Mutations in a minibinder against a helix-turn-helix DNA binding domain protein

A tryptophan near the C-terminus of the target, a helix-turn-helix DNA binding domain protein, marks one end of the binding site. From there a largely nonpolar helical face runs back to a cluster of arginine and lysine side chains. The starting design, a 66-residue minibinder, lay against this face mainly through its second and third helices. All structures and outcomes described here were computed, and none was measured.

Target sequence: MTAPNYRHARDIPDTVFLHAVFAGQRAMHGAAMRQDVTRLLGGLPADAPVPAAEVPGVPWKVVVAKFRRVAGRGLVDGCDCGCRGDWELTNKGRRILLIATILDTVVWCAQ

Starting binder sequence: MRERELERKFRDVIEKATDPEERRLLKKALRAALKVLSNPGDYSPDRISFFERAINEALRVLSEDA

Predicted structure:
């Protein structure tokens, strides 16, 4: 397994990012914090005792930019005010994630 | 036949989808799924079983949100 090295928001696949938001929402009773998503993108548990700024290969600025891009597409809703940022998948975000999961499952099956 | 039932579920979800991005991706997913199910012997049975369960669950959720 290769550690992530995200340099730009576009380097994080939508499926990977939306899965991380979904998982963060489950861990936090409905809203995903930016720090939890950052840990998940780095392969860590959402509640890992690792500061989000220290997650290797997942710069906080890149994660913020990705949230803004997917929010602009209507896939997530939330606020990036303060240090935590509370985000949720929208209905469209959940639907896109499910559809993208079908496509990823087909690719996985074909291996 | 599961292929025909899966195609019907896809088409029902596609018909109800109002967002162009969802509809385009759903059509792409349908084509990919039908390709796999038309040649099931080309794939691991365990992967086919997981594939079918995952898709059916996803389509069920998408249908309920419509």
């Amino acid at each position: 397994m290769t550690a992530p090295n995200y340099r730009h928001a576009r380097d994080i696949p939508d499926t990977v990012f939306l899965h991380a938001v979904f998982a963060g929402q489950r861990a936090m009773h409905g809203a995903a914090m930016r720090q939890d998503v950052t840990r998940l993108l780095g392969g860590l548990p959402a509640d890992a005792p690792v500061p989000a700024a220290e997650v290797p290969g997942v710069p906080w600025k890149v994660v913020v930019a990705k949230f803004r891009r997917v929010a602009g597409r209507g896939l997530v809703d939330g606020c990036d005010c303060g240090c935590r940022g509370d985000w949720e998948l929208t209905n469209k975000g959940r639907r896109i994630l499910l559809i993208a999961t079908i496509l990823d499952t087909v690719v996985w099956c074909a291996q | 036949m599961r292929e025909r039932e899966l195609e019907r579920k896809f088409r029902d979800v596609i018909e109800k989808a109002t967002d162009p991005e969802e509809r385009r991706l759903l059509k792409k997913a349908l084509r990919a799924a039908l390709k796999v199910l038309s040649n099931p012997g080309d794939y691991s049975p365990d992967r086919i079983s997981f594939f079918e369960r995952a898709i059916n669950e996803a389509l069920r959720v998408l249908s309920e949100d419509a």

Every mutation was made in the binder, and each variant was built on and compared with the working design, the best one up to that point.

Asp19Lys with Glu21Ile was predicted to be severely damaging. Binder Asp19 had formed a salt bridge with target Lys92, and Glu21 had bridged to target Arg73 and Lys92 while resting on Ile96. The variant could not be placed reliably, plausibly because two acids were removed and a positive charge was added beside a basic patch.

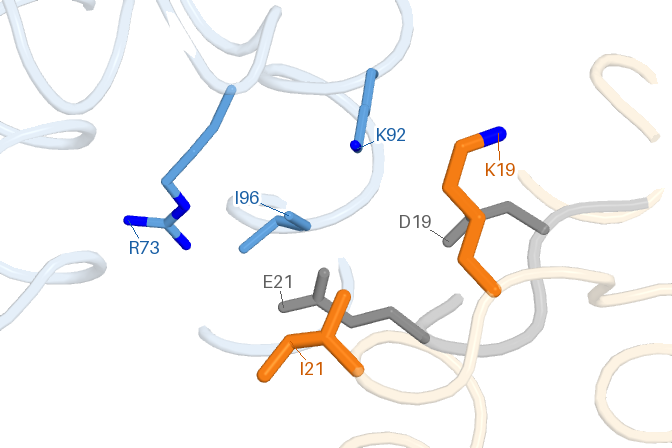
Asp19Lys and Glu21Ile near target Arg73, Lys92 and Ile96, with old side chains in gray, new ones in orange and target residues in blue. Here and below, any dashes link polar atoms that lie close in one sampled model; a bond that most other predictions lack is treated as absent in the text.

Ile48Val scored about level with the working design and was not retained. The isoleucine had packed against target Cys109, which the shorter valine only grazed, so this contact appeared to matter little.

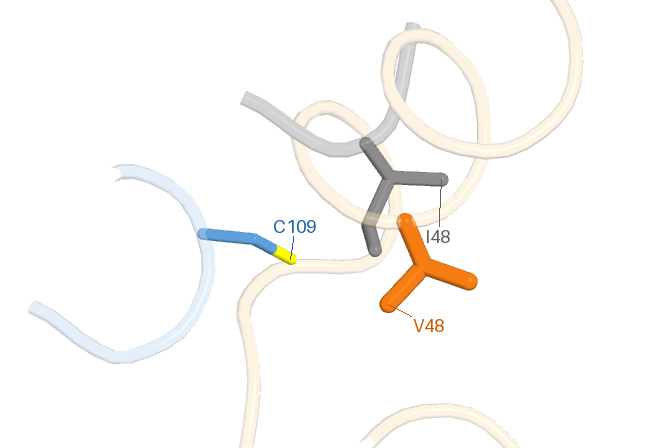
Ile48Val beside target Cys109.

Leu26Met with Phe51Ala was computed to be strongly unfavorable. Binder Leu26 had rested on target Ile99, and Phe51 had covered target Thr105 and Val106. No dependable binding mode emerged. Removing the ring probably left nonpolar surface uncovered, although the methionine may have contributed.

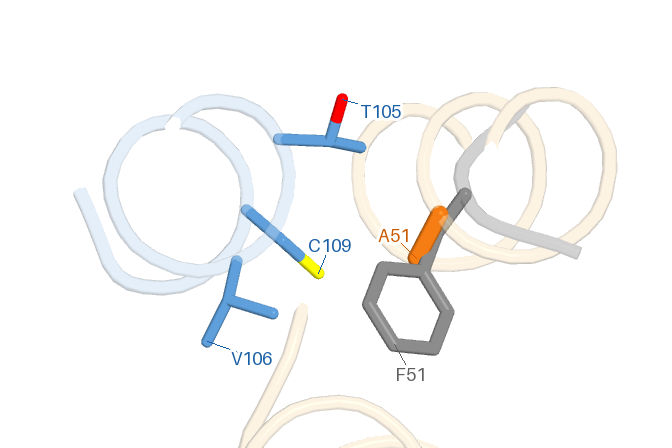
Phe51Ala near target Thr105, Val106 and Cys109, with the variant laid onto the earlier pose.

The variant carrying Asp19Asn and Glu22Gln scored below the working design. The original acids had paired with target Lys92 and Arg95, respectively. With amides in their place the binder shifted: Asn19 hydrogen-bonded to target Asp14, and Gln22 only brushed target Ile99. Binder Glu21 also exchanged both salt bridges for hydrogen bonds to target Asp14 and Thr15. Because the amides resemble the acids in shape, lost charge was the likely cause.

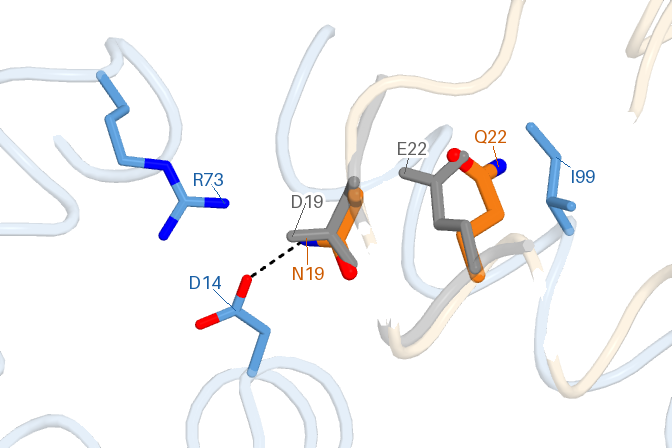
Asp19Asn and Glu22Gln with target Asp14, Arg73 and Ile99, the old binder laid onto the new pose.

Glu22Leu with Ala32Leu was predicted to be damaging. Binder Glu22 had combined its salt bridge to target Arg95 with packing on Ile96 and Ile99, and Ala32 had sat against target Val106. The variant's position was uncertain. Leucine cannot pair with arginine, and it may also have been too bulky for position 32.

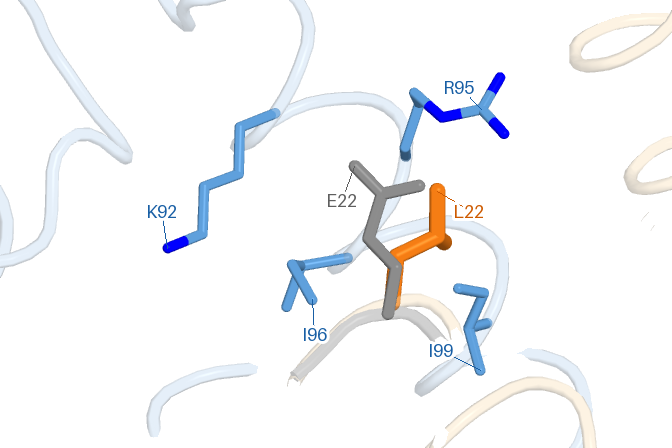
Glu22Leu among target Lys92, Arg95, Ile96 and Ile99, with the variant laid onto the earlier pose.

The pairing of Glu21Asp and Phe51Tyr was computed to be unfavorable. Both changes were conservative, yet the model gave no trustworthy placement. Aspartate may have been too short to reach target Arg73 and Lys92, or the added hydroxyl may have been poorly accommodated near target Thr105 and Val106.

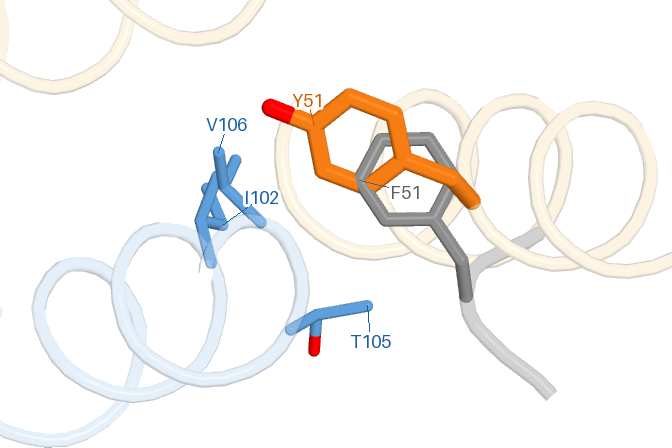
Phe51Tyr near target Ile102, Thr105 and Val106.

Glu52Met with Ala54Met scored above the working design and replaced it. Binder position 52 made no consistent target contact as either residue, and position 54 only skimmed target Thr105 before and after. The contacts did not explain the gain.

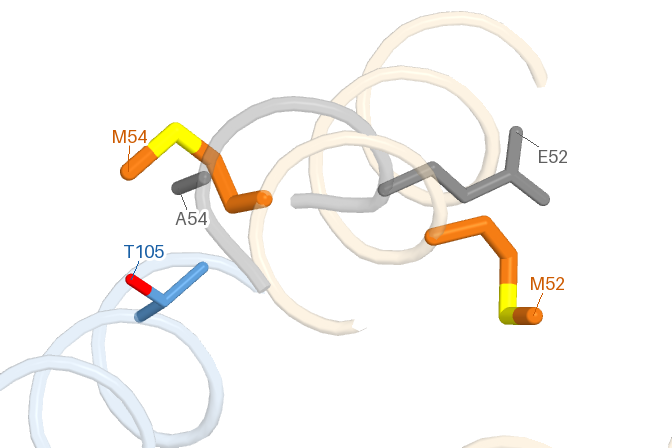
Glu52Met and Ala54Met with target Thr105.

Ile55Thr was predicted to be advantageous and was carried forward. Threonine packed on target Ile102 as isoleucine had, and binder Leu25 gained contact with target Ala100. The smaller side chain may have let the helices settle more closely.

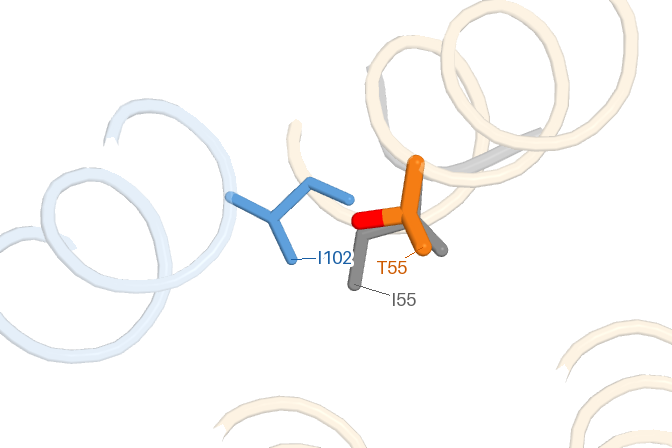
Ile55Thr against target Ile102.

Phe50Tyr with Thr55Trp fell far below the working design in score. Binder Phe50 had lain against target Thr105 and Trp108, and Thr55 against target Ile102, but the variant found no reliable pose. Crowding by tryptophan would fit the gain seen with a smaller residue there, although the tyrosine was not tested alone.

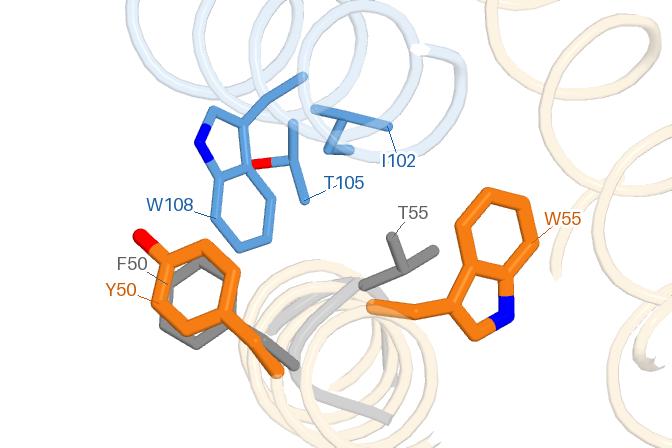
Phe50Tyr and Thr55Trp with target Ile102, Thr105 and Trp108.

Ala33Ser with Asp65Thr was computed to be favorable, and both mutations entered the working design. Binder Asp65 had formed a salt bridge with target Arg95, whereas Thr65 hydrogen-bonded to that arginine and, through its backbone, to target Asn91. Ser33, like the alanine, made only glancing contact. Binder Phe51 gained target Cys109, while Leu25 lost target Ile99 and Ala100. The new hydrogen bonds may have secured the end of the third helix, but neither mutation could be credited separately.

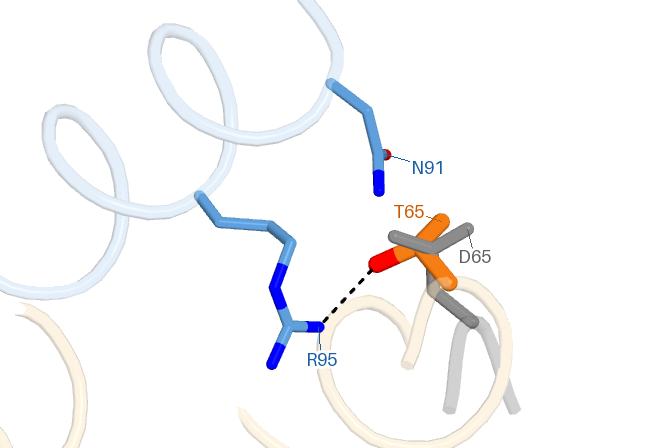
Asp65Thr with target Asn91 and Arg95.

Leu62Phe scored below the working design. Leucine had packed on target Arg95, Leu98 and Ile99 and made a backbone hydrogen bond to Arg95. Phenylalanine lost that bond and the Leu98 contact, and binder Thr65 gave up its two hydrogen bonds for a single backbone bond to Arg95. The rigid ring apparently fitted this spot less well.

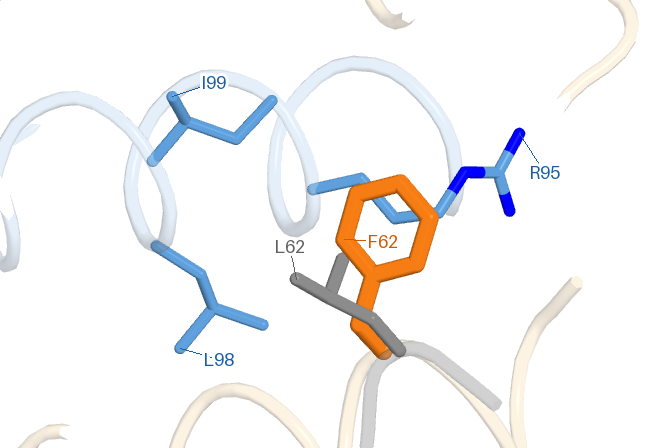
Leu62Phe with target Arg95, Leu98 and Ile99.

Together, Arg47Glu and Val61Ile were predicted to be damaging. Binder Arg47 had hydrogen-bonded to the backbone of target Trp108 and Gln111 and packed on Trp108 and Cys109. Glutamate, which cannot donate such bonds, kept only a faint contact with Cys109, and binder Phe50 lost target Trp108. Ile61 packed on target Leu98 as valine had, making position 47 the likelier cause.

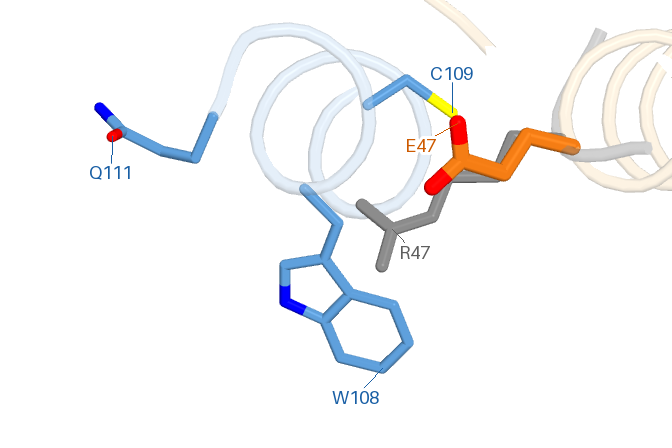
Arg47Glu near target Trp108, Cys109 and Gln111.

Met54Gln was predicted to be tolerated, with no clear gain, and methionine stayed. In the working design this methionine had come to pack on target Thr101, Ile102 and Thr105. Glutamine made no lasting contact, which suggested that this packing was dispensable.

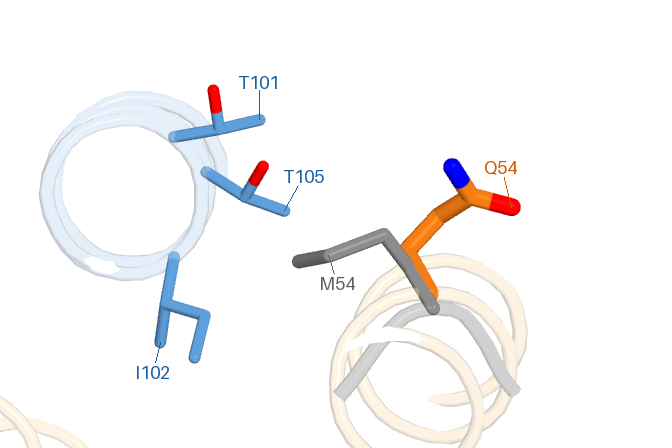
Met54Gln near target Thr101, Ile102 and Thr105.

Asp19Phe with Leu62Met was computed to be highly unfavorable. Met62 reproduced the leucine's contacts. Phe19 still touched target Lys92 but could not form a salt bridge, and binder Glu21 lost its own bridge to that lysine and its packing on target Ile96. Leaving Lys92 without either acid was the more probable cause.

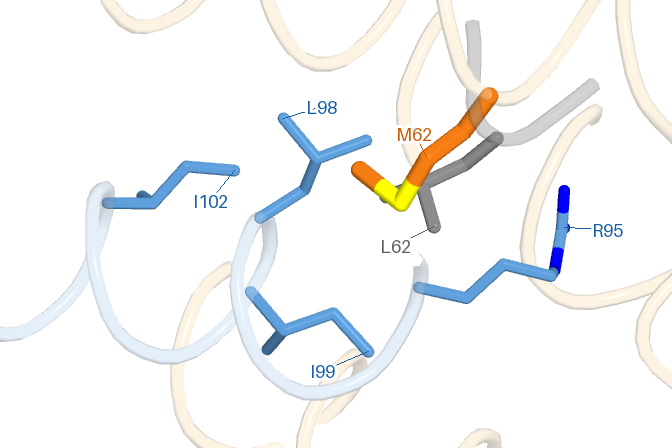
Leu62Met with target Arg95, Leu98, Ile99 and Ile102.

Glu21Tyr with Tyr43Leu scored below the working design. Tyr21 kept the contact with target Ile96 but lost the salt bridges to target Arg73 and Lys92, while Leu43 preserved packing on target Cys109 and Ala110. The bridges seemed to outweigh any repulsion between binder Glu21 and the nearby target Asp14.

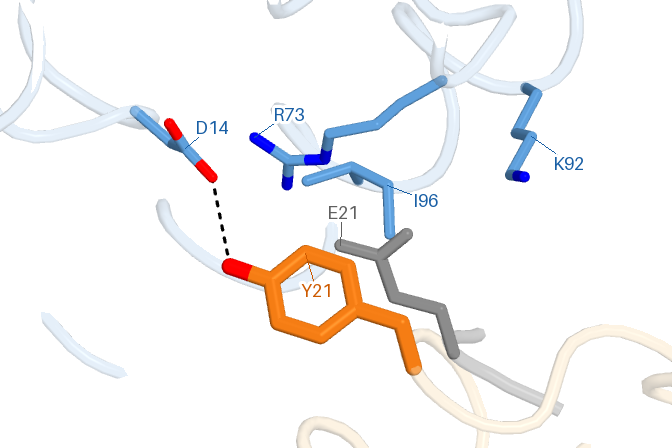
Glu21Tyr with target Asp14, Arg73, Lys92 and Ile96.

Severe damage was predicted for Glu22Ala with Arg47Leu. Ala22 lost the salt bridge to target Arg95, and Leu47 packed on target Trp108 and Cys109 without the arginine's hydrogen bonds. Binder Glu21 also let go of target Lys92. Losing polar anchors at both ends of the site probably accounted for the drop.

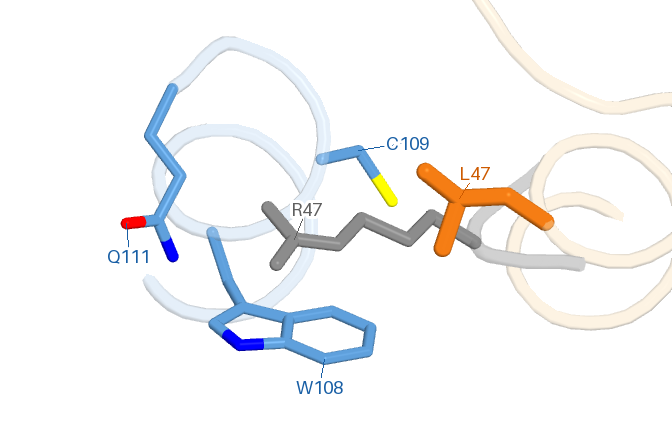
Arg47Leu near target Trp108, Cys109 and Gln111.

Lys28Gln was computed to be neutral and was not adopted. Both side chains packed on target Leu103, suggesting that this contact did not depend on the charge.

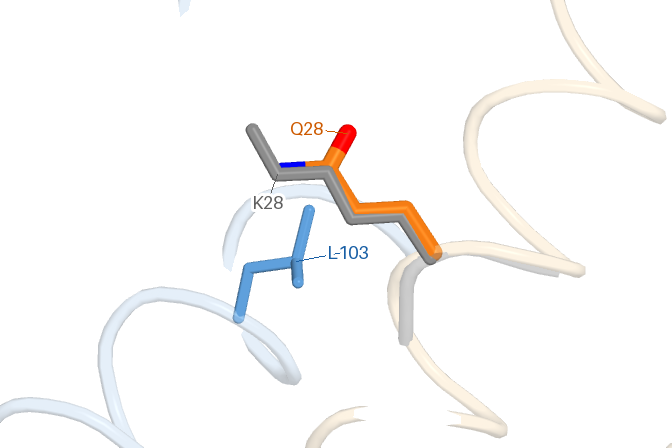
Lys28Gln against target Leu103.

Tyr43Asn scored much the same as the working design, which was kept. Tyrosine had packed on target Cys109 and Ala110, whereas asparagine only brushed these and Gln111. This binder loop evidently did not need the ring.

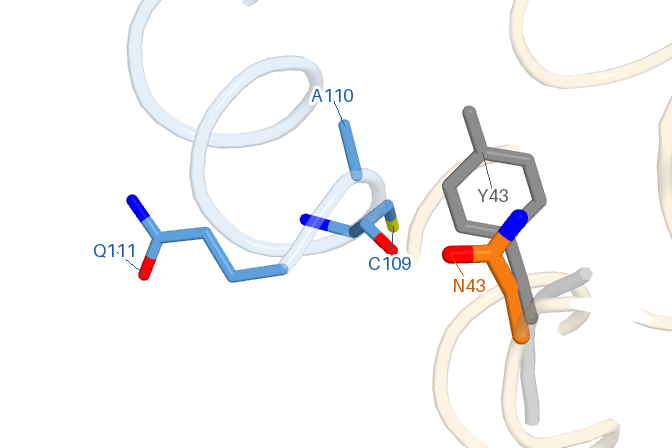
Tyr43Asn near target Cys109, Ala110 and Gln111.

The best design overall carried Ala33Ser, Glu52Met, Ala54Met, Ile55Thr and Asp65Thr. It scored far above the starting design, and its interface was predicted with confidence.

Final binder sequence: MRERELERKFRDVIEKATDPEERRLLKKALRASLKVLSNPGDYSPDRISFFMRMTNEALRVLSETA

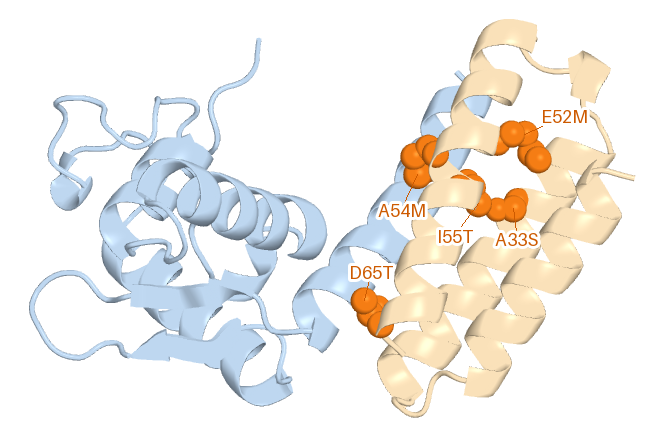
The final complex, with the target in pale blue, the binder in pale orange and side chains that differ from the start as orange spheres.

The predictions favored a binder with polar anchors at both ends of a closely fitted nonpolar core. At one end, binder Asp19, Glu21 and Glu22 met target Arg73, Lys92 and Arg95, with Thr65 hydrogen-bonding nearby. At the other, binder Arg47 donated hydrogen bonds to the target's C-terminal backbone. Between them, the favored binder had phenylalanines at 50 and 51 over target Thr105, Val106 and Trp108, a small threonine at 55 against target Ile102, and leucine at 62 against target Leu98 and Ile99. Binder positions 28, 43, 48 and 54 accepted the single substitutions tried. The predictions argued against removing the three acids or Arg47, altering the two phenylalanines, or adding bulk at 32, 55 or 62, although of these only the penalty at 62 was shown by a single mutation.